The target was a PRD domain-containing protein from Bacillus thuringiensis.

Target sequence: MQYTEKVRLENLIKCEVVDPKAGELTLTFIGKLYKKYAYTLNSQKVQMLSTHMAIALTRILRKELIEQNFYEEIKTEIKSSPYLAEAKDEITWLSQKLGEEIPDHERAYLYLHYISLLQDINLRKEVTN

Starting minibinder sequence: MKKKPDGKKGKKKTMAEKILEIVEEAEELLDEAVDIYDYAKKHGGDDVDKIKRKIKILIKIIF

Folding the sequences together gives this model.
């Protein structure tokens, strides 16, 4: 469960793509997520979220600004999601633990991944009745 | 409700869905690039720094 994400983040840390602090915070976030949703999580989507989160947190810690080309294209879909309120709460927790603000363009992509993960959980519940 | 699998579904992938598909493919490339980096590092390859720079470019474009 969380072990696969840990191994991948360790590899990214060895490559200096991910800062160790960012990697540890990401694992803490993922651990909270597994406590909340357990076996309903899609492991590939959790892996995608963890990779992007660790990279985004690393950029923030290194003061590396990035401009996302797709922010305007996805923000309407994010704003209409019923999962946005939860995504905001979780990313606010993340920002508090990081000690840094998370810029809007980084937030948007983190919301995108988080919302997709929750949509997948709910679609599977509907199929299984 | 079941979706019709008729291929004409047509399609309307949202921009968000398209972006997530690109990210998913890029994660496979990232895994491969990291494996190549680890191999070069273990075997003292001259290209370790070059590979690391290519990984950083991939990160800037996709992640």
């Amino acid at each position: 469960m969380q072990y696969t994400e840990k191994v991948r983040l360790e590899n990214l840390i060895k490559c200096e793509v991910v800062d160790p602090k960012a990697g540890e915070l990401t694992l803490t976030f993922i651990g909270k997520l597994y406590k909340k949703y357990a076996y309903t999580l899609n492991s590939q989507k959790v892996q995608m979220l963890s990779t992007h989160m660790a990279i985004a947190l690393t950029r923030i810690l290194r003061k590396e600004l990035i401009e996302q080309n797709f922010y305007e294209e996805i923000k309407t879909e994010i704003k209409s999601s019923p999962y946005l309120a939860e995504a905001k709460d979780e990313i606010t927790w993340l920002s508090q633990k990081l000690g840094e603000e998370i810029p809007d363009h980084e937030r948007a992509y983190l919301y995108l991944h988080y919302i997709s993960l929750l949509q997948d959980i709910n679609l599977r519940k509907e199929v299984t009745n | 409700m079941k979706k019709k699998p008729d291929g004409k579904k047509g399609k309307k992938k949202t921009m968000a869905e398209k972006i997530l598909e690109i990210v998913e493919e890029a994660e496979e490339l990232l895994d491969e690039a990291v494996d190549i980096y680890d191999y070069a590092k273990k075997h003292g390859g001259d290209d370790v720094d070059k590979i690391k720079r290519k990984i950083k470019i991939l990160i800037k474009i996709i992640f």

All structures and binding outcomes described here are computational predictions, with no affinity measurements behind them.

The first variant replaced L with V at position 30, in the binder's first helix, where the leucine had packed against target L12. With this replacement, predicted binding suffered relative to the starting design, which remained the baseline. V30 only grazed L12, suggesting that the shorter side chain could not reach far enough to preserve the hydrophobic contact.

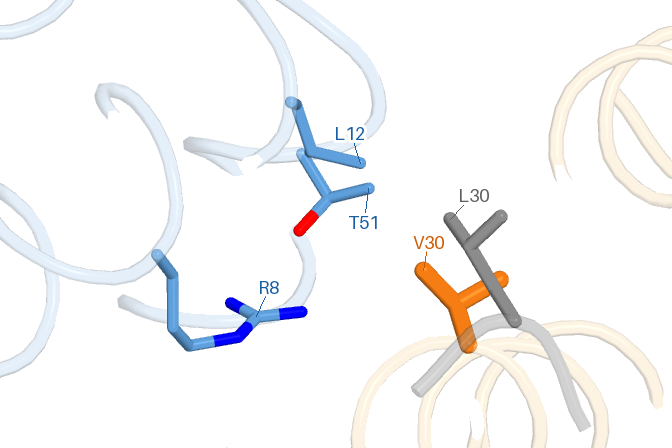
L to V at binder position 30, with the old side chain in gray, the new one in orange, and target R8, L12 and T51 in blue. Dashes in these pictures mark polar contacts in a single prediction; the text follows the consensus of the predictions, so the two can differ.

The next replacement was L to F at position 20, where the leucine lay against target M48, L112 and H113. Introduced into the baseline, it produced essentially no net change in predicted binding and was not kept. F20 retained those partners and added S116, but binder A16, I19 and E24 each lost packing. The site apparently tolerated a larger hydrophobic group, with gains and losses roughly cancelling.

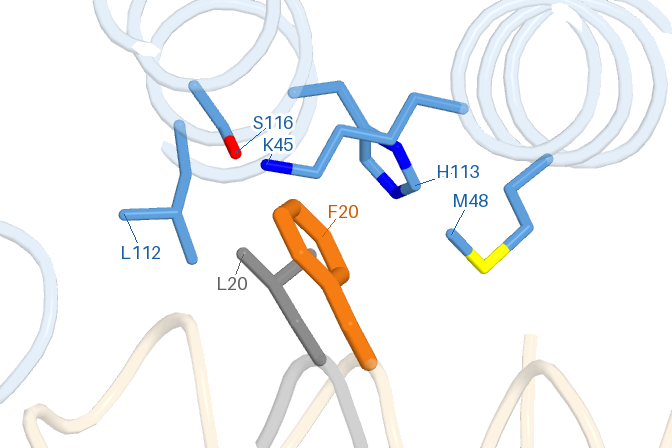
L to F at binder position 20, with target M48, L112, H113 and S116.

Another variant changed E to D at position 27. The glutamate had formed a salt bridge with target R8 and packed on R8, M48 and T51. The replacement made computed binding about the same, and the baseline stood. D27 lost T51 but kept the salt bridge and the M48 contact, and added a backbone hydrogen bond with R8. Either acid seemed able to pair with the arginine.

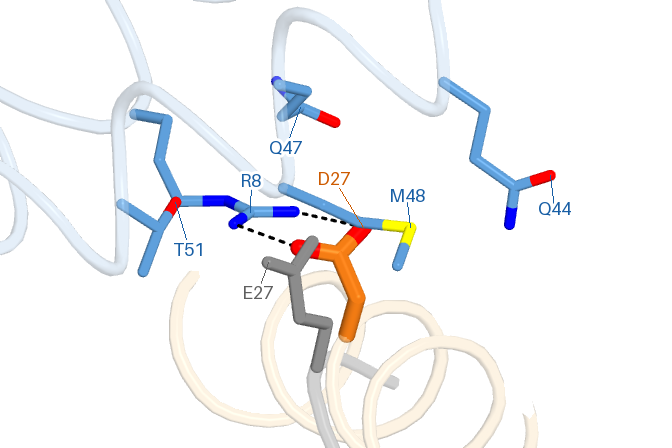
E to D at binder position 27, with target R8, M48 and T51.

In the second helix, I to Q at position 55 altered a residue that only brushed target V17. In its presence, modelled binding appeared diminished, so the isoleucine stayed. Q55 made marginal contact with target C15 and V17, which did little to explain the decline. A polar amide may have suited this nonpolar patch, or the binder's own packing, less well.

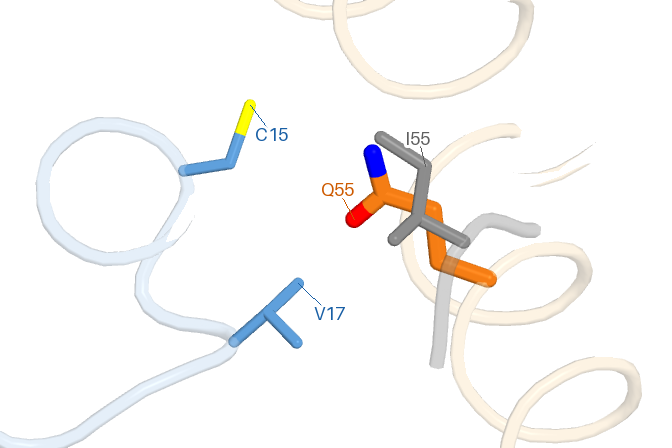
I to Q at binder position 55, with target C15 and V17.

E to G at position 24 was combined with I to D at position 59. Binder E24 had hydrogen-bonded to target Q44 and packed on Q44 and M48, while I59 rested on target V17 and I55. This variant was expected to bind more weakly than the baseline and was discarded. G24 hardly reached M48, and D59 traded its packing for a backbone hydrogen bond with target R59. Binder F63 also lost its packing on target T51, H52 and I55. Either removing a side chain or placing a charge on a hydrophobic patch could have been responsible.

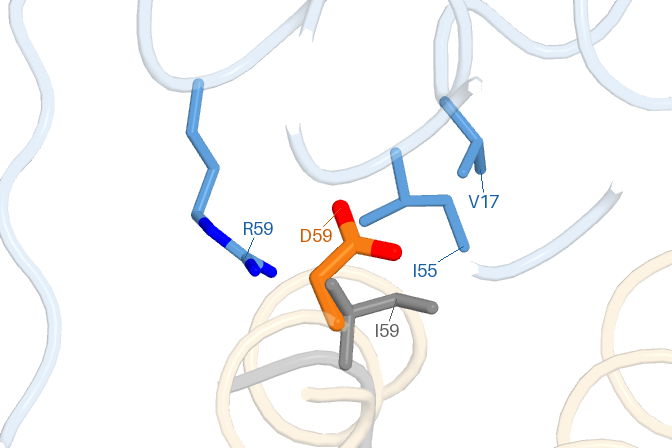
I to D at binder position 59, with target V17, I55 and R59.

The following variant paired A to F at position 16 with I to F at position 62. A16, early in the first helix, had packed on target E77 alone, and I62, at the end of the second, lightly touched target H52. Predicted binding improved, and this variant became the baseline. F16 packed against target I74, E77, I78, L112 and I115 and made a backbone hydrogen bond with E77, whereas F62 stayed peripheral. The contacts suggested that the ring at position 16 filled a hydrophobic pocket beyond alanine's reach, although neither replacement was tested alone.

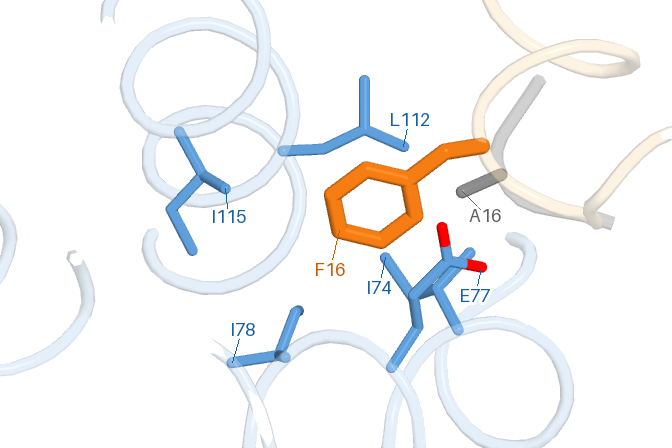
A to F at binder position 16, with target I74, E77, I78, L112 and I115.

The first helix then received M to V at position 15, L to D at position 20, E to S at position 27 and L to I at position 30. On the target, these residues had respectively contacted E73, the M48 and L112 pair, the M48 and T51 pair, and L12. Introduced into the baseline, the set produced a large loss in predicted binding and was dropped. V15 gained packing, but D20 exchanged its hydrophobic contacts for a salt bridge with target K45, S27 made only faint contacts, and I30 shifted to target R8. Binder F16 lost target I74 and I78. Erosion of the hydrophobic interface was a plausible cause, though no single replacement could be blamed.

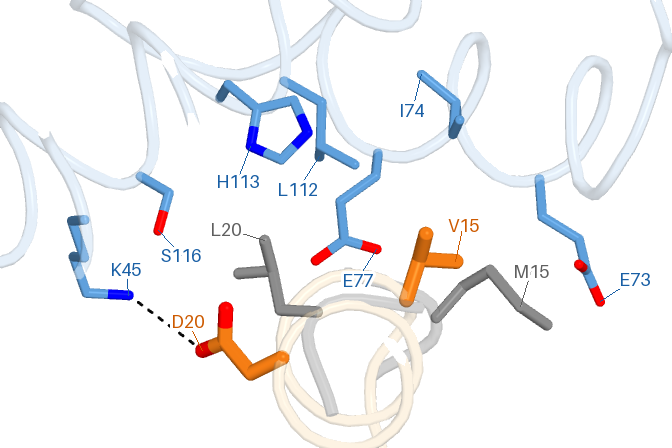
M to V at binder position 15 and L to D at position 20, with target K45, E73, I74, E77 and L112.

A further variant carried V to W at position 23, L to Q at position 30, D to I at position 31 and F to L at position 63. V23 had packed on target M48, L30 on L12, and D31 had formed a salt bridge with R8. The terminal F63 covered target T51, H52 and I55 and made backbone hydrogen bonds with H52 and R59. These replacements made computed binding far weaker, leaving the baseline in place. No reliable bound arrangement emerged, so new contacts could not be assigned. Crowding by tryptophan, the missing acid and reduced hydrophobic packing were all possible causes.

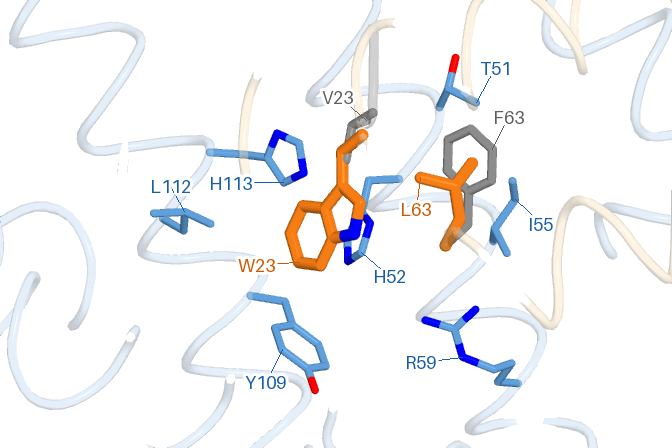
F to L at binder position 63 and V to W at position 23, with target T51, H52, I55, R59 and H113.

Next came F to Y at position 16, I to K at position 19, Y to H at position 37 and F to M at position 63. F16 had occupied the pocket around target I74 and L112, I19 touched target F70 and L112, Y37 lay on target C15, and F63 sat against target T51, H52 and I55. In their presence, predicted binding appeared greatly diminished, and none was retained. The complex again could not be modelled with confidence. Adding a hydroxyl and a charge to the hydrophobic region may have been costly, as may losing the terminal ring.

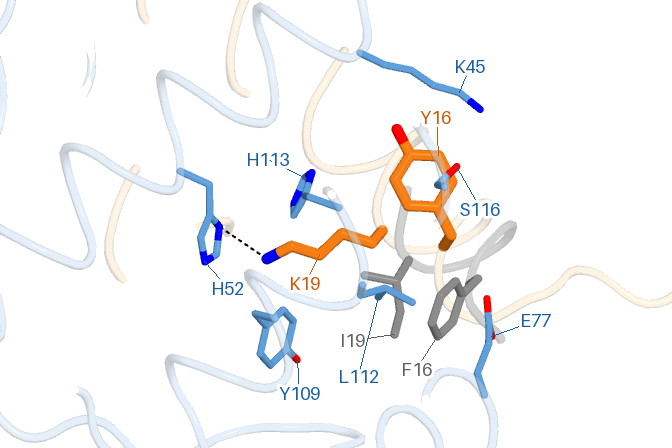
F to Y at binder position 16 and I to K at position 19, with target E77, Y109, L112 and S116.

Another combination comprised K to N at position 12, L to I at position 20, I to L at position 61 and F to P at position 63. K12, in a loop, had no stable target contact, L20 packed on target M48 and L112, I61 skimmed target Q68, and F63 lay on its usual patch. This variant was expected to bind much more weakly than the baseline and was set aside. N12 and L61 made no lasting contacts, and I20 kept the leucine's partners. P63 made backbone hydrogen bonds with target H52 and H113 and packed on Y109, but no longer on T51, H52 or I55. That lost aromatic packing was the likeliest explanation.

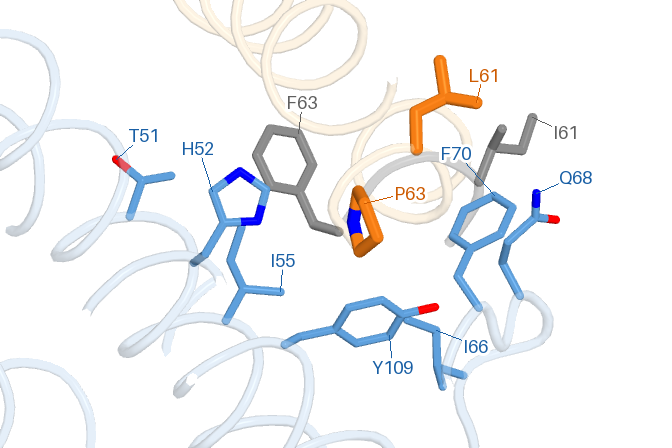
F to P at binder position 63 and I to L at position 61, with target T51, H52, I55, Q68 and Y109.

V to S at position 23 was tested alone, changing a mid-helix residue that packed on target M48. Predicted binding improved, and the serine entered the baseline. S23 only lightly touched target M48, H52 and H113, while binder L20 gained packing on target S116 and F16 lost its backbone hydrogen bond with E77. These contacts did not clearly explain the gain. A small polar group may have fitted better beside the histidines or let the helix settle.

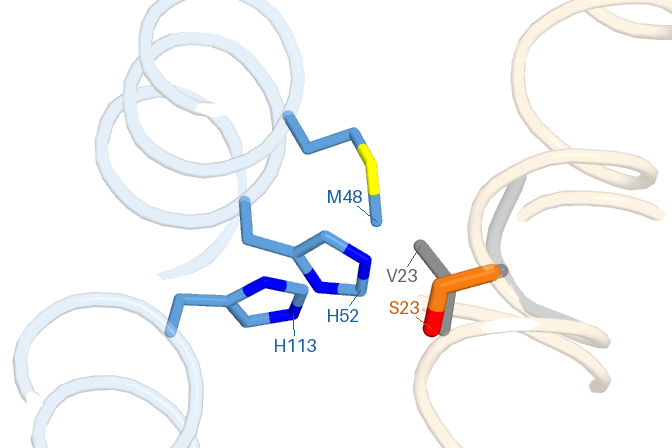
V to S at binder position 23, with target M48, H52 and H113.

The subsequent variant combined F to H at position 16, I to V at position 19, Y to F at position 37 and F to Y at position 62. F16 had filled its pocket, I19 packed on target F70, Y109 and L112, Y37 lay on target C15, and F62 grazed target H52. Introduced into the baseline, these replacements produced a large loss in modelled binding and were rejected. H16 contacted target E77, L112 and S116 but left I74, I78 and I115. V19 exchanged F70 for I74, F37 kept C15, and Y62 had no persistent contact. The smaller, more polar histidine probably filled the pocket poorly, though its effect was not isolated.

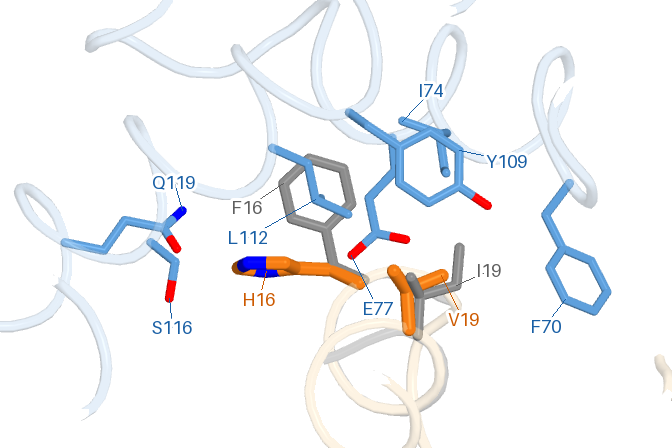
F to H at binder position 16 and I to V at position 19, with target F70, I74, E77, Y109 and L112.

D to N at position 38 changed a first-helix residue with no consistent target contact. It made no appreciable difference to predicted binding and was not adopted. N38 only brushed target N11, K14 and C15, so the charge seemed to matter little in this baseline.

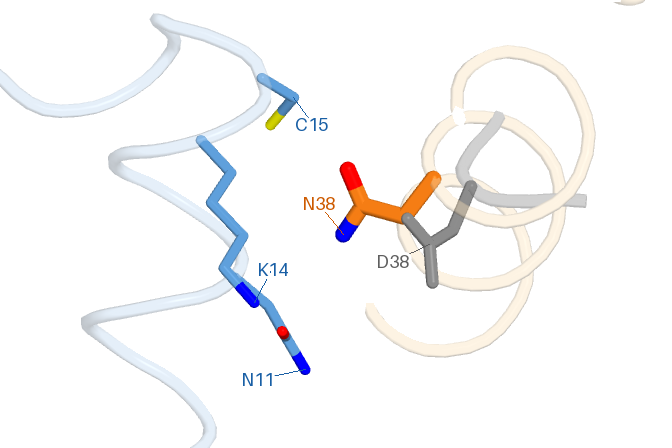
D to N at binder position 38, with target N11, K14 and C15.

Another variant introduced M to K at position 15, L to I at position 20, E to D at position 27 and K to E at position 41. M15 had packed on target E73 and I74, and L20 on L112 and S116. E27 had paired with target R8 and contacted Q47, M48 and T51, while K41 sat near target K14. In the presence of these replacements, computed binding appeared enhanced, and all were carried forward. K15 packed on E73, I20 kept the same partners, and D27 retained R8 and M48. E41 formed a salt bridge with K14, and binder E24 gained one with target K45. Exchanging like charges for a complementary pair at position 41 plausibly helped, especially as D27 alone had been neutral earlier, but credit could not be assigned.

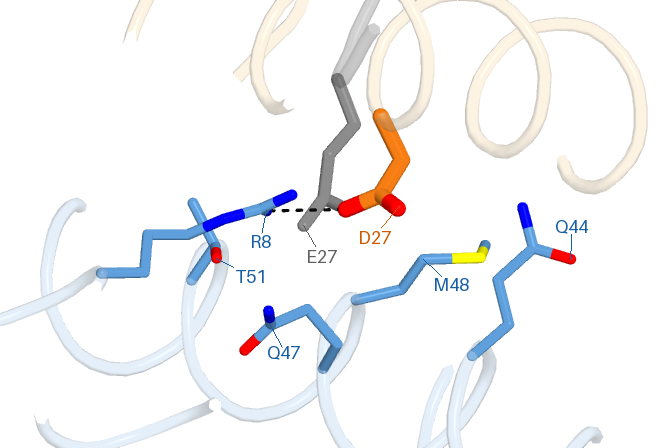
E to D at binder position 27, with target R8, Q47, M48 and T51.

D to N at position 38 was then paired with F to P at position 63. In this baseline, D38 hydrogen-bonded to target N11, and F63 still packed on target T51, H52 and I55. The variant was expected to bind far more weakly and was not kept. N38 scarcely touched N11, and P63 again moved to target Y109 and H113. Binder F62 took over packing on target T51 and I55, evidently without compensating. The earlier neutrality of N38 pointed to the proline as the main cause, although the aspartate now had a hydrogen bond to lose.

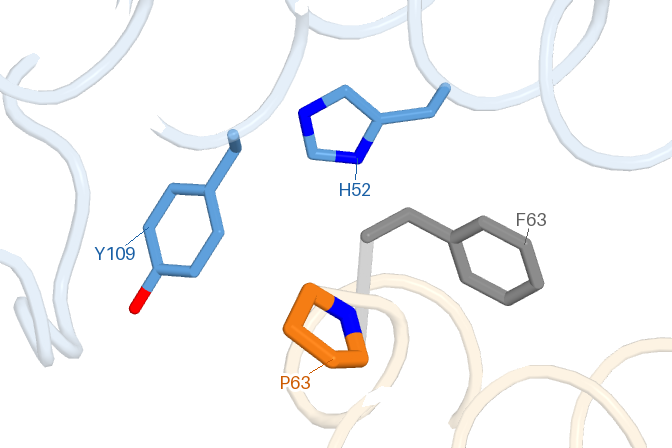
F to P at binder position 63, with the old binder laid onto the new pose, beside target H52 and Y109.

A further set consisted of T to P at position 14, K to Y at position 15, E to Q at position 28 and F to T at position 62. T14, in the loop before the first helix, had hydrogen-bonded to target E77, and K15 packed on target E73. E28 and F62 lightly touched target Q44 and H52, respectively. Predicted binding suffered, and the baseline was retained. P14 kept packing on E77 but lost the hydrogen bond, Y15 spread over target F70, E73 and I74, Q28 stayed marginal, and T62 lost contact. Binder D38 also lost its hydrogen bond to N11. The missing hydrogen bonds and the removal of a positive charge beside target acids may have outweighed the added packing.

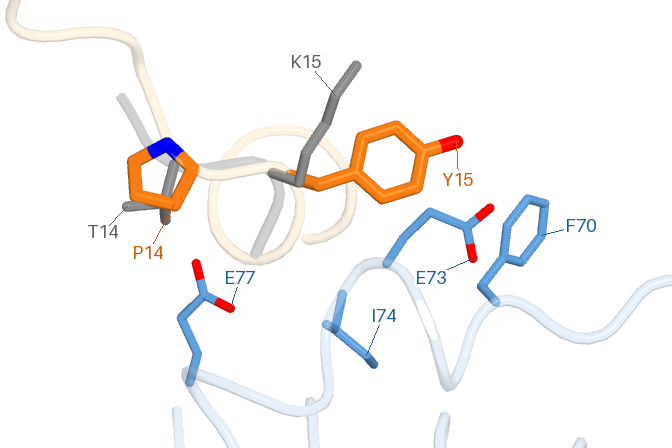
K to Y at binder position 15 and T to P at position 14, with target F70, E73, I74 and E77.

The best design overall carried K15, F16, I20, S23, D27, E41 and F62. It had a confidently modelled interface and was predicted to bind far better than the starting design.

Final sequence: MKKKPDGKKGKKKTKFEKIIEISEEADELLDEAVDIYDYAEKHGGDDVDKIKRKIKILIKIFF

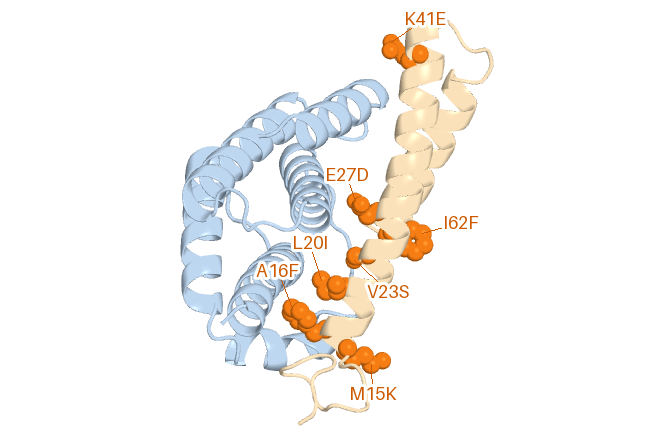
The final complex, with the target in pale blue, the binder in pale orange, and side chains that differ from the start as orange spheres.

Overall, the predictions favored an aromatic anchor at each end of the binder sequence's contact region: F16 against target I74, L112 and I115, and F63 against target T51, H52 and I55. Every variant that replaced either phenylalanine was predicted to bind far worse, although always alongside other changes. The models also favored hydrophobic side chains at binder positions 19, 20, 55 and 59, leucine over valine at position 30, and a small serine at position 23. Polar contacts in the preferred design came from acids at positions 27 and 31 facing target R8, E24 facing K45, E41 facing K14, D38 facing N11, and T14 facing E77. The predictions argued against charged or polar groups on the hydrophobic patches, proline at position 63, and probably bulk at position 23.